# Designing a small binder for a CBS domain-containing protein

How can a small protein grip a surface where greasy and charged groups lie side by side? The site on this target, a cyclic nucleotide-binding/CBS domain-containing protein from Gammaproteobacteria, combines a β-strand, several nonpolar side chains, an arginine and a scattering of glutamates. Any polar group that a binder covers gives up water and needs something in return.

Target sequence: MEEMIASGRTPTSVSDVMTRTLITVTDDTSVHDAMHEMRKNEVSSLVVEPNDSGEWGIMTRRDIVTKIVREGKSPTDITVGEIASRPVVTVAPETHLREAANTIAEKNISRLLVAGKDGEPMGITTETDIFGAIEQSGWLPEA

Starting binder, 81 residues: SAQRVMNVNYFIGDYILGLRVYSDGKVYVYLAKSSKYPRELSEAEGVVEIPEEKAEEFLKRLKSLSDDEQIKLHKEVLASN

Predicted starting complex, target first:
């Protein structure tokens, strides 16, 4: 399998760097079980399935540290729905990586859900994915 | 009734290719349109139960396949019922 850089293409949009596999849990999942799934699947966040309004959520390792561990709470007593952020911040798949980086900085977050025009999820991208694309290709092309 | 423990959703074009694991150990493979995320398995376009011991192997195969091959594999698994 060839990398995009090896094929002579430069990543420019979030769809070029996003991961299409979403590991999801529900609001009712205990944080304890969610932490197990994060470790098992080697991810630092879980996408939370939509609420009745259709809003997707996200729960990160930082959420657990700040809202459970620092508070001295037990993760068996807390559900994902109690600490997750909703709605998750989204960007379109054609969004330029520079614009995505601006969104991450402006909202002080580390990841974005990539969604189509009807709100359907397509993937997830992170600050690390964006920086990795810049590192591999040099500086981003002009938008 | 069993609660959903974990979901893996792979979004490819117009489809969601998914695996859902429940607290009673049951594992289901499903296919759905990406525009209609199924909150319950009954809302999916196709569902089949697979043996729990096959879940990890199934996910591993998915990661090694192209998008078209993944769609084909899901449809083949669903058709086996």
């Amino acid at each position: 399998m060839e990398e995009m850089i090896a094929s002579g293409r430069t990543p420019t949009s979030v769809s070029d760097v996003m991961t299409r596999t979403l590991i999801t849990v529900t609001d009712d999942t205990s944080v304890h079980d969610a932490m197990h799934e994060m470790r098992k699947n080697e991810v630092s966040s879980l996408v939370v399935e939509p609420n009745d309004s259709g809003e997707w959520g996200i729960m990160t390792r930082r959420d657990i540290v700040t809202k459970i561990v620092r508070e001295g709470k037990s993760p068996t007593d807390i559900t994902v729905g109690e600490i997750a952020s909703r709605p998750v911040v989204t960007v379109a798949p054609e969004t330029h990586l520079r614009e995505a980086a601006n969104t991450i900085a402006e909202k002080n977050i580390s990841r974005l859900l990539v969604a189509g025009k009807d709100g359907e999820p397509m993937g997830i991208t992170t600050e690390t994915d964006i920086f990795g694309a810049i590192e591999q290709s040099g500086w981003l092309p002009e938008a | 009734s069993a609660q959903r423990v974990m979901n893996v959703n792979y979004f490819i074009g117009d489809y969601i290719l998914g695996l859902r694991v429940y607290s009673d150990g049951k594992v289901y493979v499903y296919l759905a349109k990406s525009s209609k995320y199924p909150r319950e398995l009954s809302e999916a376009e196709g569902v089949v139960e697979i043996p729990e011991e096959k879940a990890e192997e199934f996910l591993k195969r998915l990661k090694s396949l192209s998008d078209d091959e993944q769609i084909k594999l899901h449809k083949e698994v669903l058709a086996s019922n």

Every structure here is computed, and every binding outcome is judged from those models rather than measured.

At the start, the binder's first strand pairs with the target through backbone hydrogen bonds: binder Asn7, Asn9 and Phe11 meet target Thr24, Leu22 and Arg20, respectively. A binder loop carrying Tyr37 and Arg39 lies beside the target's Glu49 loop. All mutations are in the binder. Each mutant is compared with the working design, the best so far, and replaces it only by coming out ahead.

## Arg39Lys

What happens when lysine replaces arginine in the binder's loop?

Result: Predicted binding is about the same, so Arg39 stays. Lysine reproduces both the salt bridge to target Asp52 and the hydrogen bond to the backbone of target Asn51. Either long, positive side chain appears able to do this job.

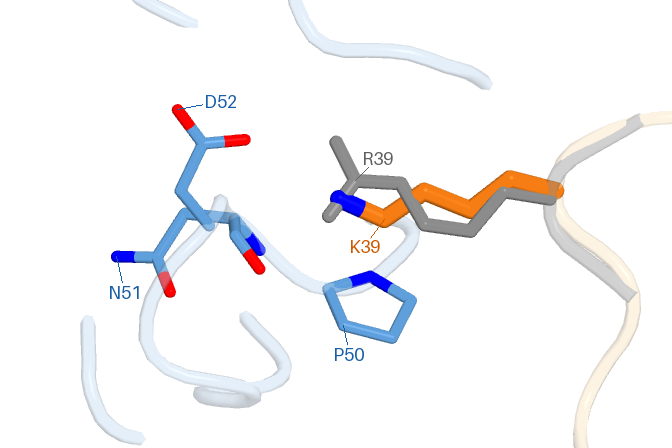
Arg39Lys beside target Pro50, Asn51 and Asp52, with the old side chain gray, the new one orange and target residues blue. In every panel, a dashed line is a polar contact in that particular model; the text goes by what most predictions agree on, which may be fewer bonds.

## Phe11Tyr

How does a hydroxyl on this first-strand ring affect binding?

Result: The mutant comes out ahead in the prediction and becomes the working design. Like phenylalanine, tyrosine rests against target Leu22, Pro121 and Met122 and pairs its backbone with target Arg20. Elsewhere, binder Arg4 gains packing against target Glu49, while binder Asn7 and Val8 lose some contacts. The hydroxyl finds no new partner, so the contacts leave the gain unexplained.

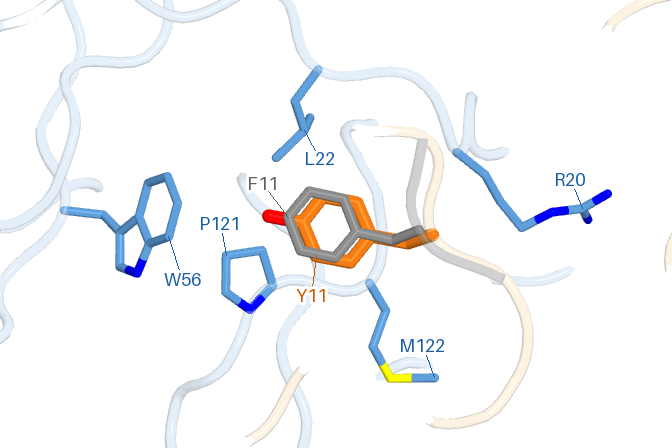
Phe11Tyr among target Arg20, Leu22, Trp56, Pro121 and Met122.

## Asn9Asp

What does a negative charge do midway along the paired strand?

Result: Computed binding goes down, and Asn9 is retained. The backbone hydrogen bond to target Leu22 survives. Binder Asn7 regains a bond to target Thr24, and binder Arg4 loses its packing on target Glu49. Aspartate is nearly the same shape as asparagine, so a plausible cost is sheltering a charge near target Leu22 and Trp56 with nothing to balance it.

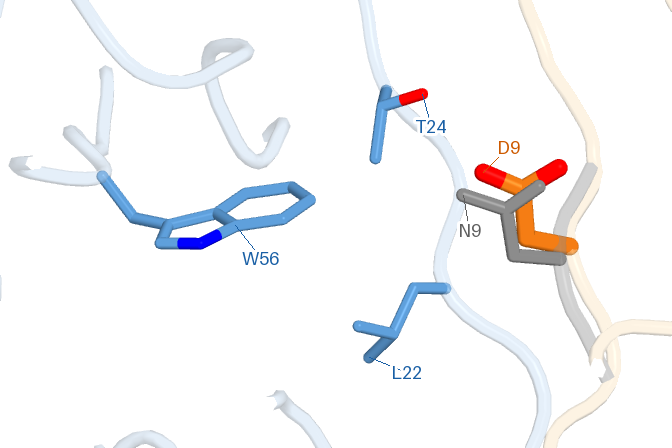
Asn9Asp near target Leu22, Thr24 and Trp56.

## Tyr10Trp

How does a larger ring fare at the next strand position?

Result: The prediction hardly moves, and Tyr10 remains. Tyrosine lies against target Arg20 and Thr21. Tryptophan leaves the arginine but keeps the threonine and adds a hydrogen bond to it, apparently an even trade.

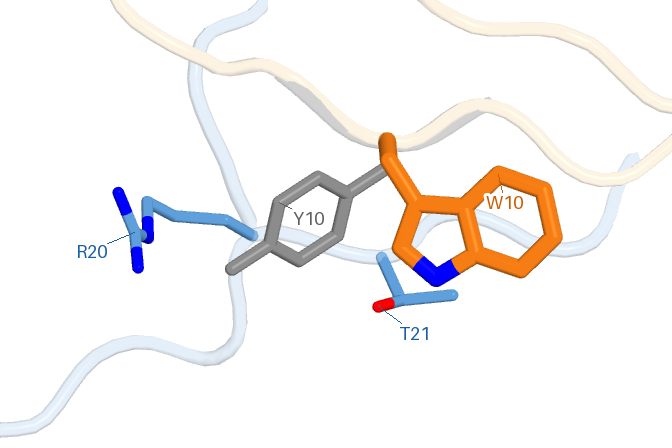
Tyr10Trp with target Arg20 and Thr21.

## Tyr37Pro

What follows from putting proline in the binder's loop?

Result: The mutant is far less likely to bind, by the model, and is discarded. Tyr37 covers target Glu49, Pro50 and Trp56 and hydrogen-bonds to the glutamate. With proline, no reliable complex emerges. Proline lacks the reach of an aromatic side chain and restricts the backbone, and either could be responsible.

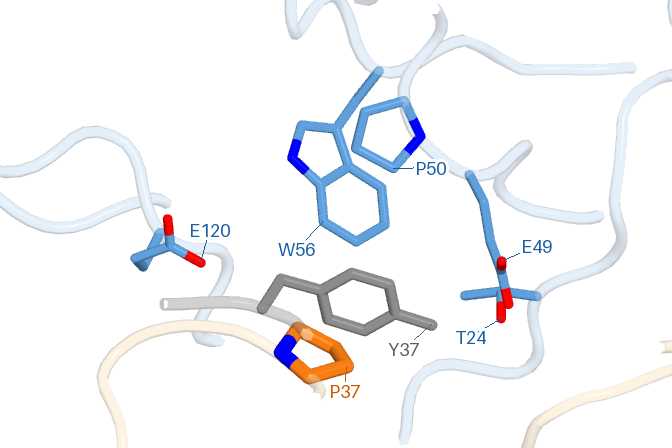
Tyr37Pro near target Glu49, Pro50 and Trp56.

## Val8Tyr/Tyr11Val/Tyr37Pro

What if two strand mutations accompany that proline?

Result: Predicted binding is again far weaker, with no dependable placement of the binder, and all three are dropped. Val8 only grazes target Thr21, Leu22 and Ile23, whereas Tyr11 and Tyr37 each cover a nonpolar patch. Since Tyr37Pro causes such a loss alone, this mutant says little about the other two mutations.

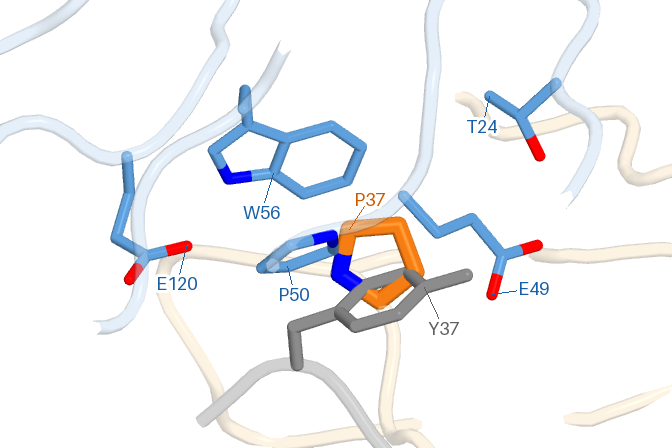
Tyr37Pro, with the mutant laid onto the earlier design's pose, near target Glu49, Pro50 and Trp56.

## Tyr37Trp

How does tryptophan compare with tyrosine in this loop?

Result: Computed binding goes up, and Trp37 joins the working design. The indole covers target Glu49, Pro50 and Trp56, though without tyrosine's hydrogen bond. Binder Asn7 gains hydrogen bonds to target Thr24, and binder Tyr11 settles against target Arg20. Binder Arg4 loses target Thr26, and binder Arg39 loses its salt bridge to target Asp52. Aromatic rings stack well on proline and tryptophan, but the gain may also come from the reseated strand.

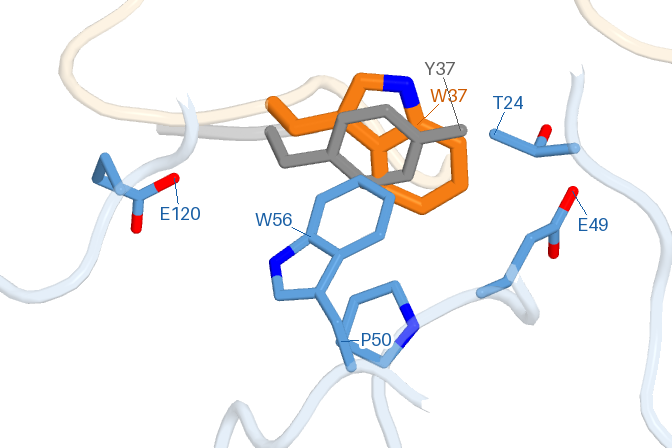
Tyr37Trp near target Thr24, Glu49, Pro50 and Trp56.

## Tyr10Phe

What does removing this strand residue's hydroxyl do?

Result: The mutant is about level in the prediction, so Tyr10 stays. Phenylalanine touches target Thr21 but no longer target Arg20. All three aromatic residues share the threonine contact, suggesting that packing on the arginine is optional here.

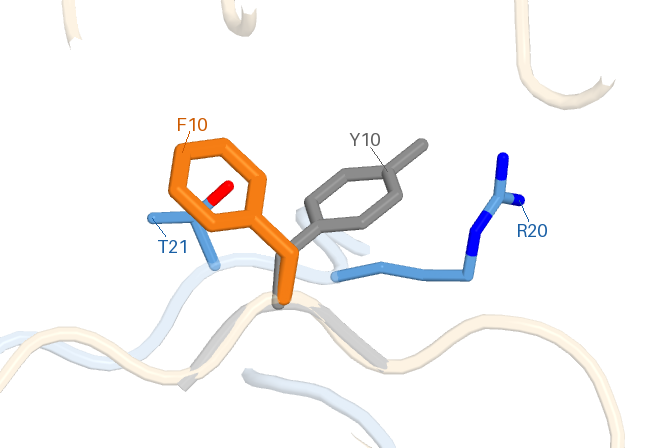
Tyr10Phe beside target Arg20 and Thr21.

## Met6Lys/Tyr10Asp/Leu59Arg

What is the effect of three new charges, two on the strand and one on the first helix?

Result: The mutant falls far behind in the prediction, which cannot place it with confidence, and none of the mutations is kept. In the working design, Met6 lies on target Ile23 and Glu37, Tyr10 lies on target Arg20 and Thr21, and Leu59 just brushes target Asn41. Swapping packing surfaces for charges is probably costly, but no single mutation can be blamed.

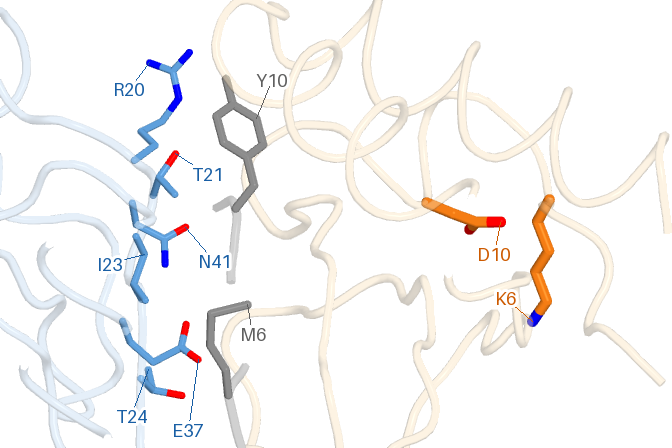
Met6Lys and Tyr10Asp, with the mutant laid onto the earlier design's pose, near target Arg20, Thr21, Ile23 and Glu37.

## Trp37Leu

How does a branched, nonpolar side chain compare with the loop's ring?

Result: Predicted binding is weaker, and Trp37 is retained. Leucine still reaches target Glu49 and Trp56 but misses Pro50, and binder Asn7 trades some hydrogen bonding to target Thr24 for simple packing. Greasiness alone seems insufficient, perhaps because it takes a flat ring to span this patch.

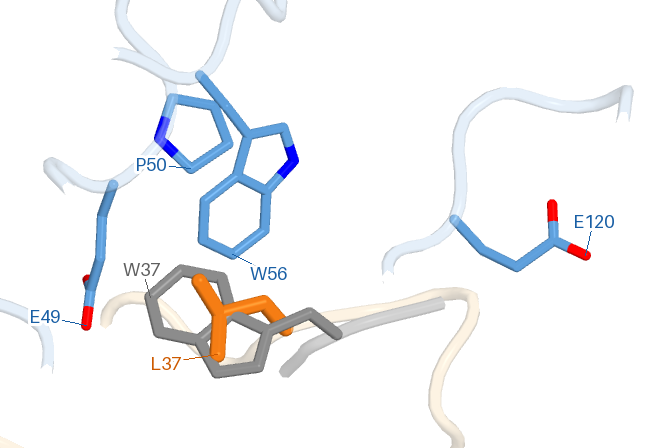
Trp37Leu with target Glu49, Pro50 and Trp56.

## Tyr15Leu

What does leucine do in place of a tyrosine on the binder's second strand?

Result: The mutant is more likely to bind, by the model, and Leu15 is carried forward. Neither residue makes lasting contact with the target, so the interface offers no explanation. An effect on the binder's own fold is possible.

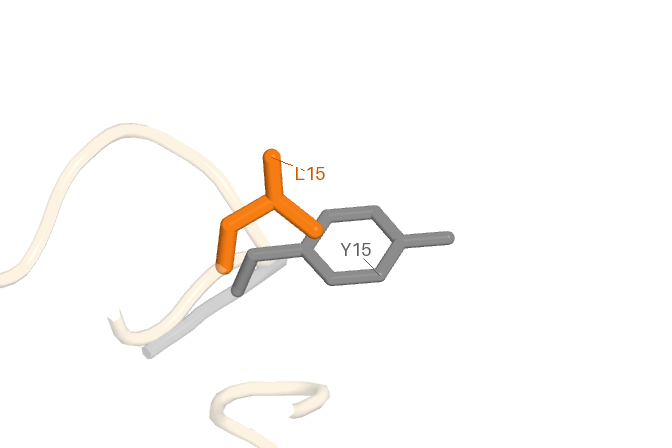
Tyr15Leu, with no target residue close enough to be drawn.

## Trp37Tyr/Gly46Ala/Ser66Asn

What happens when tyrosine returns alongside mutations in the fourth strand and another loop?

Result: This mutant comes out behind in the prediction and is set aside. Tyr37 covers the same target residues as tryptophan and restores the hydrogen bond to target Glu49, while binder Tyr11 loses some of its hold on target Arg20. Positions 46 and 66 have no steady target contact before or after. The loss agrees with the earlier preference for tryptophan over tyrosine, although the other mutations may contribute.

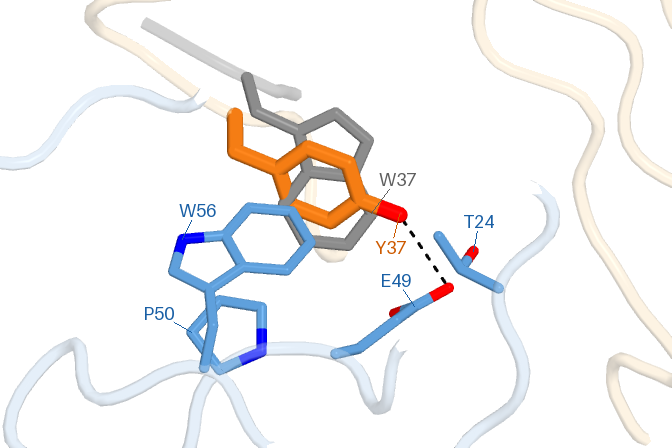
Trp37Tyr beside target Thr24, Glu49, Pro50 and Trp56.

## Asn7Tyr

How does an aromatic residue fare opposite target Thr24?

Result: Computed binding drops sharply, and Asn7 stays. Asparagine bonds to target Thr24 through both backbone and side chain, whereas the tyrosine mutant yields no trustworthy complex. The ring is probably too bulky for the space near target Glu49 and Trp56, and may prevent the strands from pairing.

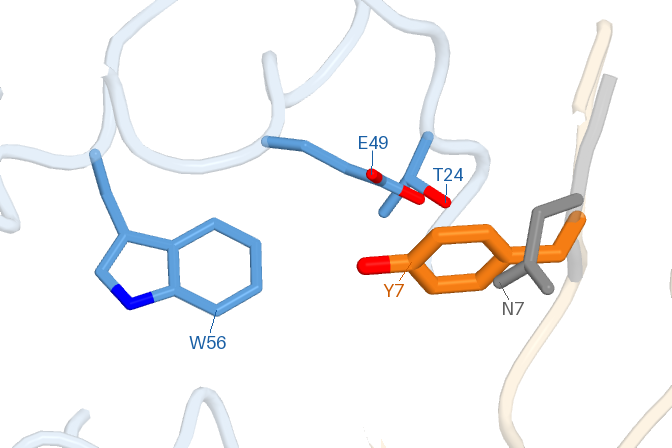
Asn7Tyr near target Thr24, Glu49 and Trp56.

## Asn7Thr

And what of threonine at the same position?

Result: Predicted binding is essentially unchanged, and the working design keeps Asn7. Threonine preserves the backbone pairing with target Thr24 but loses the additional hydrogen bonds. Meanwhile, binder Val8 packs against target Ile23 and binder Arg39 forms a salt bridge with target Glu49. Compact size seems to matter more here than asparagine's particular bonds.

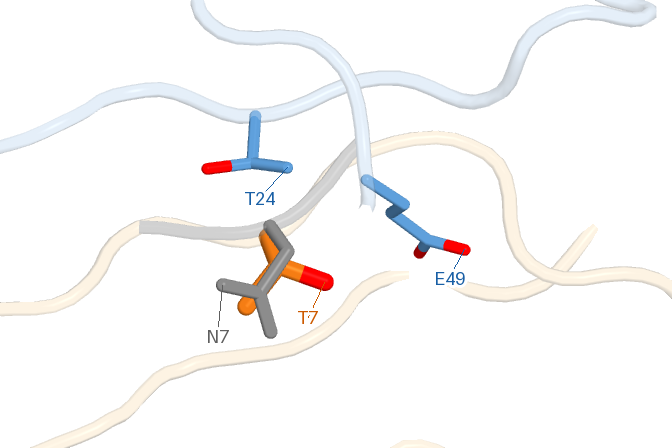
Asn7Thr with target Thr24 and Glu49.

## Asn7Asp/Arg39Leu/Leu62Arg

What comes of changing charges in the strand, loop and first helix together?

Result: Predicted binding is stronger, and all three mutations enter the working design. Asp7 keeps only the backbone pairing with target Thr24. Leu39 gives up the hydrogen bond that arginine now makes to the backbone of target Pro50, and position 62 remains without a steady target contact.

Elsewhere, binder Tyr11 loosens on target Arg20, but new packing appears: binder Met6 on target Val25, binder Val8 on target Ile23 and binder Trp37 on target Thr24. That closer fit may explain the gain, which cannot be assigned to any one mutation.

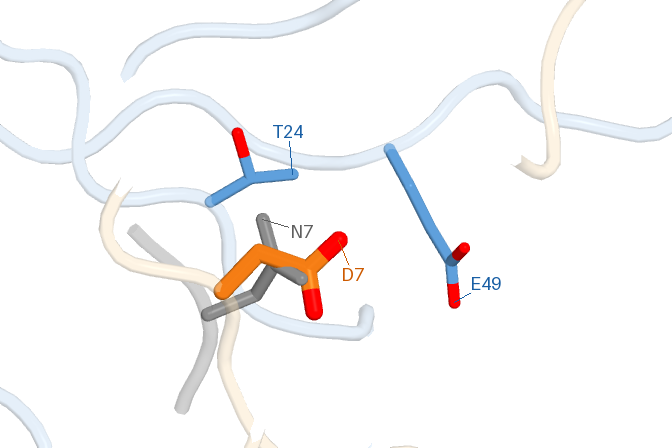
Asn7Asp beside target Thr24 and Glu49.

## Asp67Gly

What happens when the second helix loses an acidic side chain?

Result: The model finds little difference in binding, so Asp67 remains. Its salt bridge to target Arg20 disappears, as does binder Tyr10's hydrogen bond to that arginine, while the backbone of binder Tyr11 gains one. The salt bridge may be worth little, as is common where water competes, or the new bond may compensate.

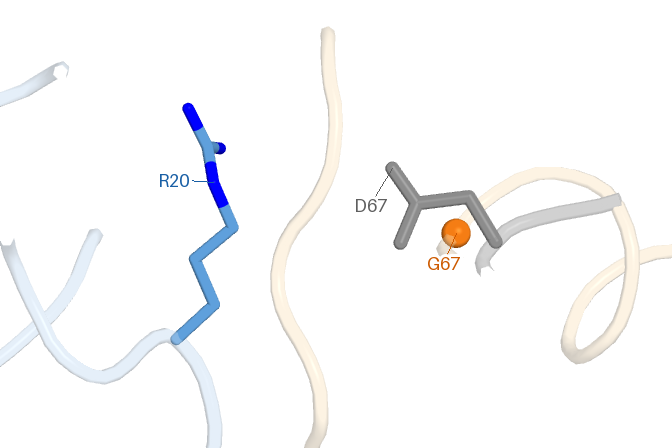
Asp67Gly with target Arg20.

## Trp37Phe

How does phenylalanine compare with tryptophan in the loop?

Result: The two are roughly tied in the prediction, and Trp37 stays. In the working design, tryptophan now touches target Thr24 and hydrogen-bonds to target Glu49. Phenylalanine does neither, yet still covers target Glu49, Pro50 and Trp56. Aromatic coverage therefore seems more important than the hydrogen bond, though it does not explain why tyrosine trails tryptophan.

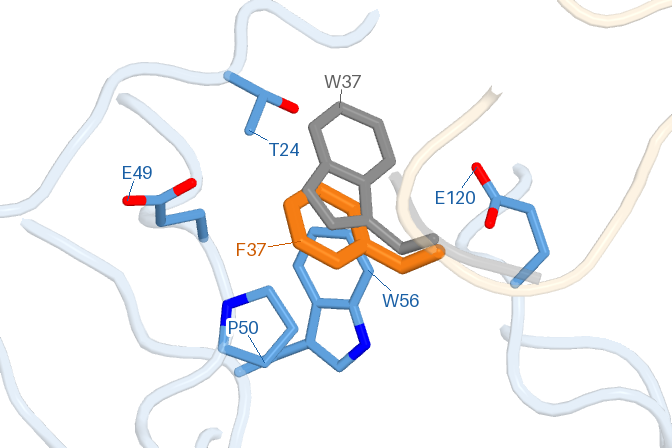
Trp37Phe near target Thr24, Glu49, Pro50 and Trp56.

## Tyr11Glu

What does glutamate do at the strand position next to target Arg20?

Result: Computed binding goes down, and Tyr11 is kept. Glutamate retains a hydrogen bond from its backbone to target Arg20 but loses the packing on target Leu22, Pro121 and Met122. Its charge lands near target Glu120, and binder Asp7 now sits close to target Glu49. Lost nonpolar contact and repulsion probably outweigh a new backbone bond between binder Val5 and target Thr26.

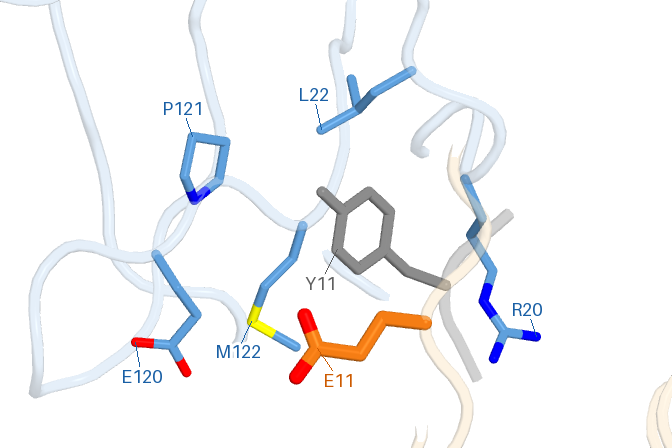
Tyr11Glu among target Arg20, Leu22, Glu120, Pro121 and Met122.

## What this target wants from a binder

The best design carries Asn7Asp/Phe11Tyr/Tyr15Leu/Tyr37Trp/Arg39Leu/Leu62Arg. It comes out far ahead of the start in the prediction, with a confidently modelled interface.

Final binder: SAQRVMDVNYYIGDLILGLRVYSDGKVYVYLAKSSKWPLELSEAEGVVEIPEEKAEEFLKRRKSLSDDEQIKLHKEVLASN

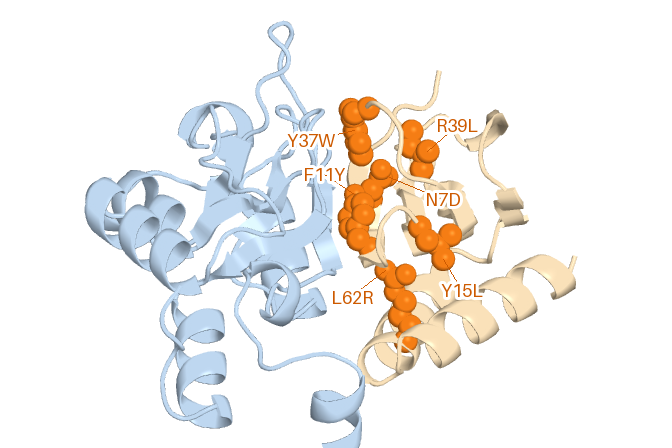
The whole final complex, with the target pale blue, the binder pale orange and side chains that differ from the start as orange spheres.

The predictions favor a binder strand whose positions 7, 9 and 11 pair with target Thr24, Leu22 and Arg20, supported by two aromatic anchors. Binder position 11 does best with tyrosine over target Leu22, Pro121 and Met122. Binder position 37 does best with tryptophan or phenylalanine over target Glu49, Pro50 and Trp56.

Along the strand, the models favor a compact residue at 7 and neutral asparagine over aspartate at 9, and accept any of the three aromatics tried at 10. Met6 and Val8 add packing around target Ile23, though neither is tested alone. Salt bridges from binder Arg4, Lys63 and Asp67 reach target Glu49, Glu42 and Arg20, respectively, and the last appears dispensable.

The predictions argue against a bulky ring at binder position 7, acidic residues at 9 or 11, several new charges in place of packing residues, and leucine or especially proline at 37.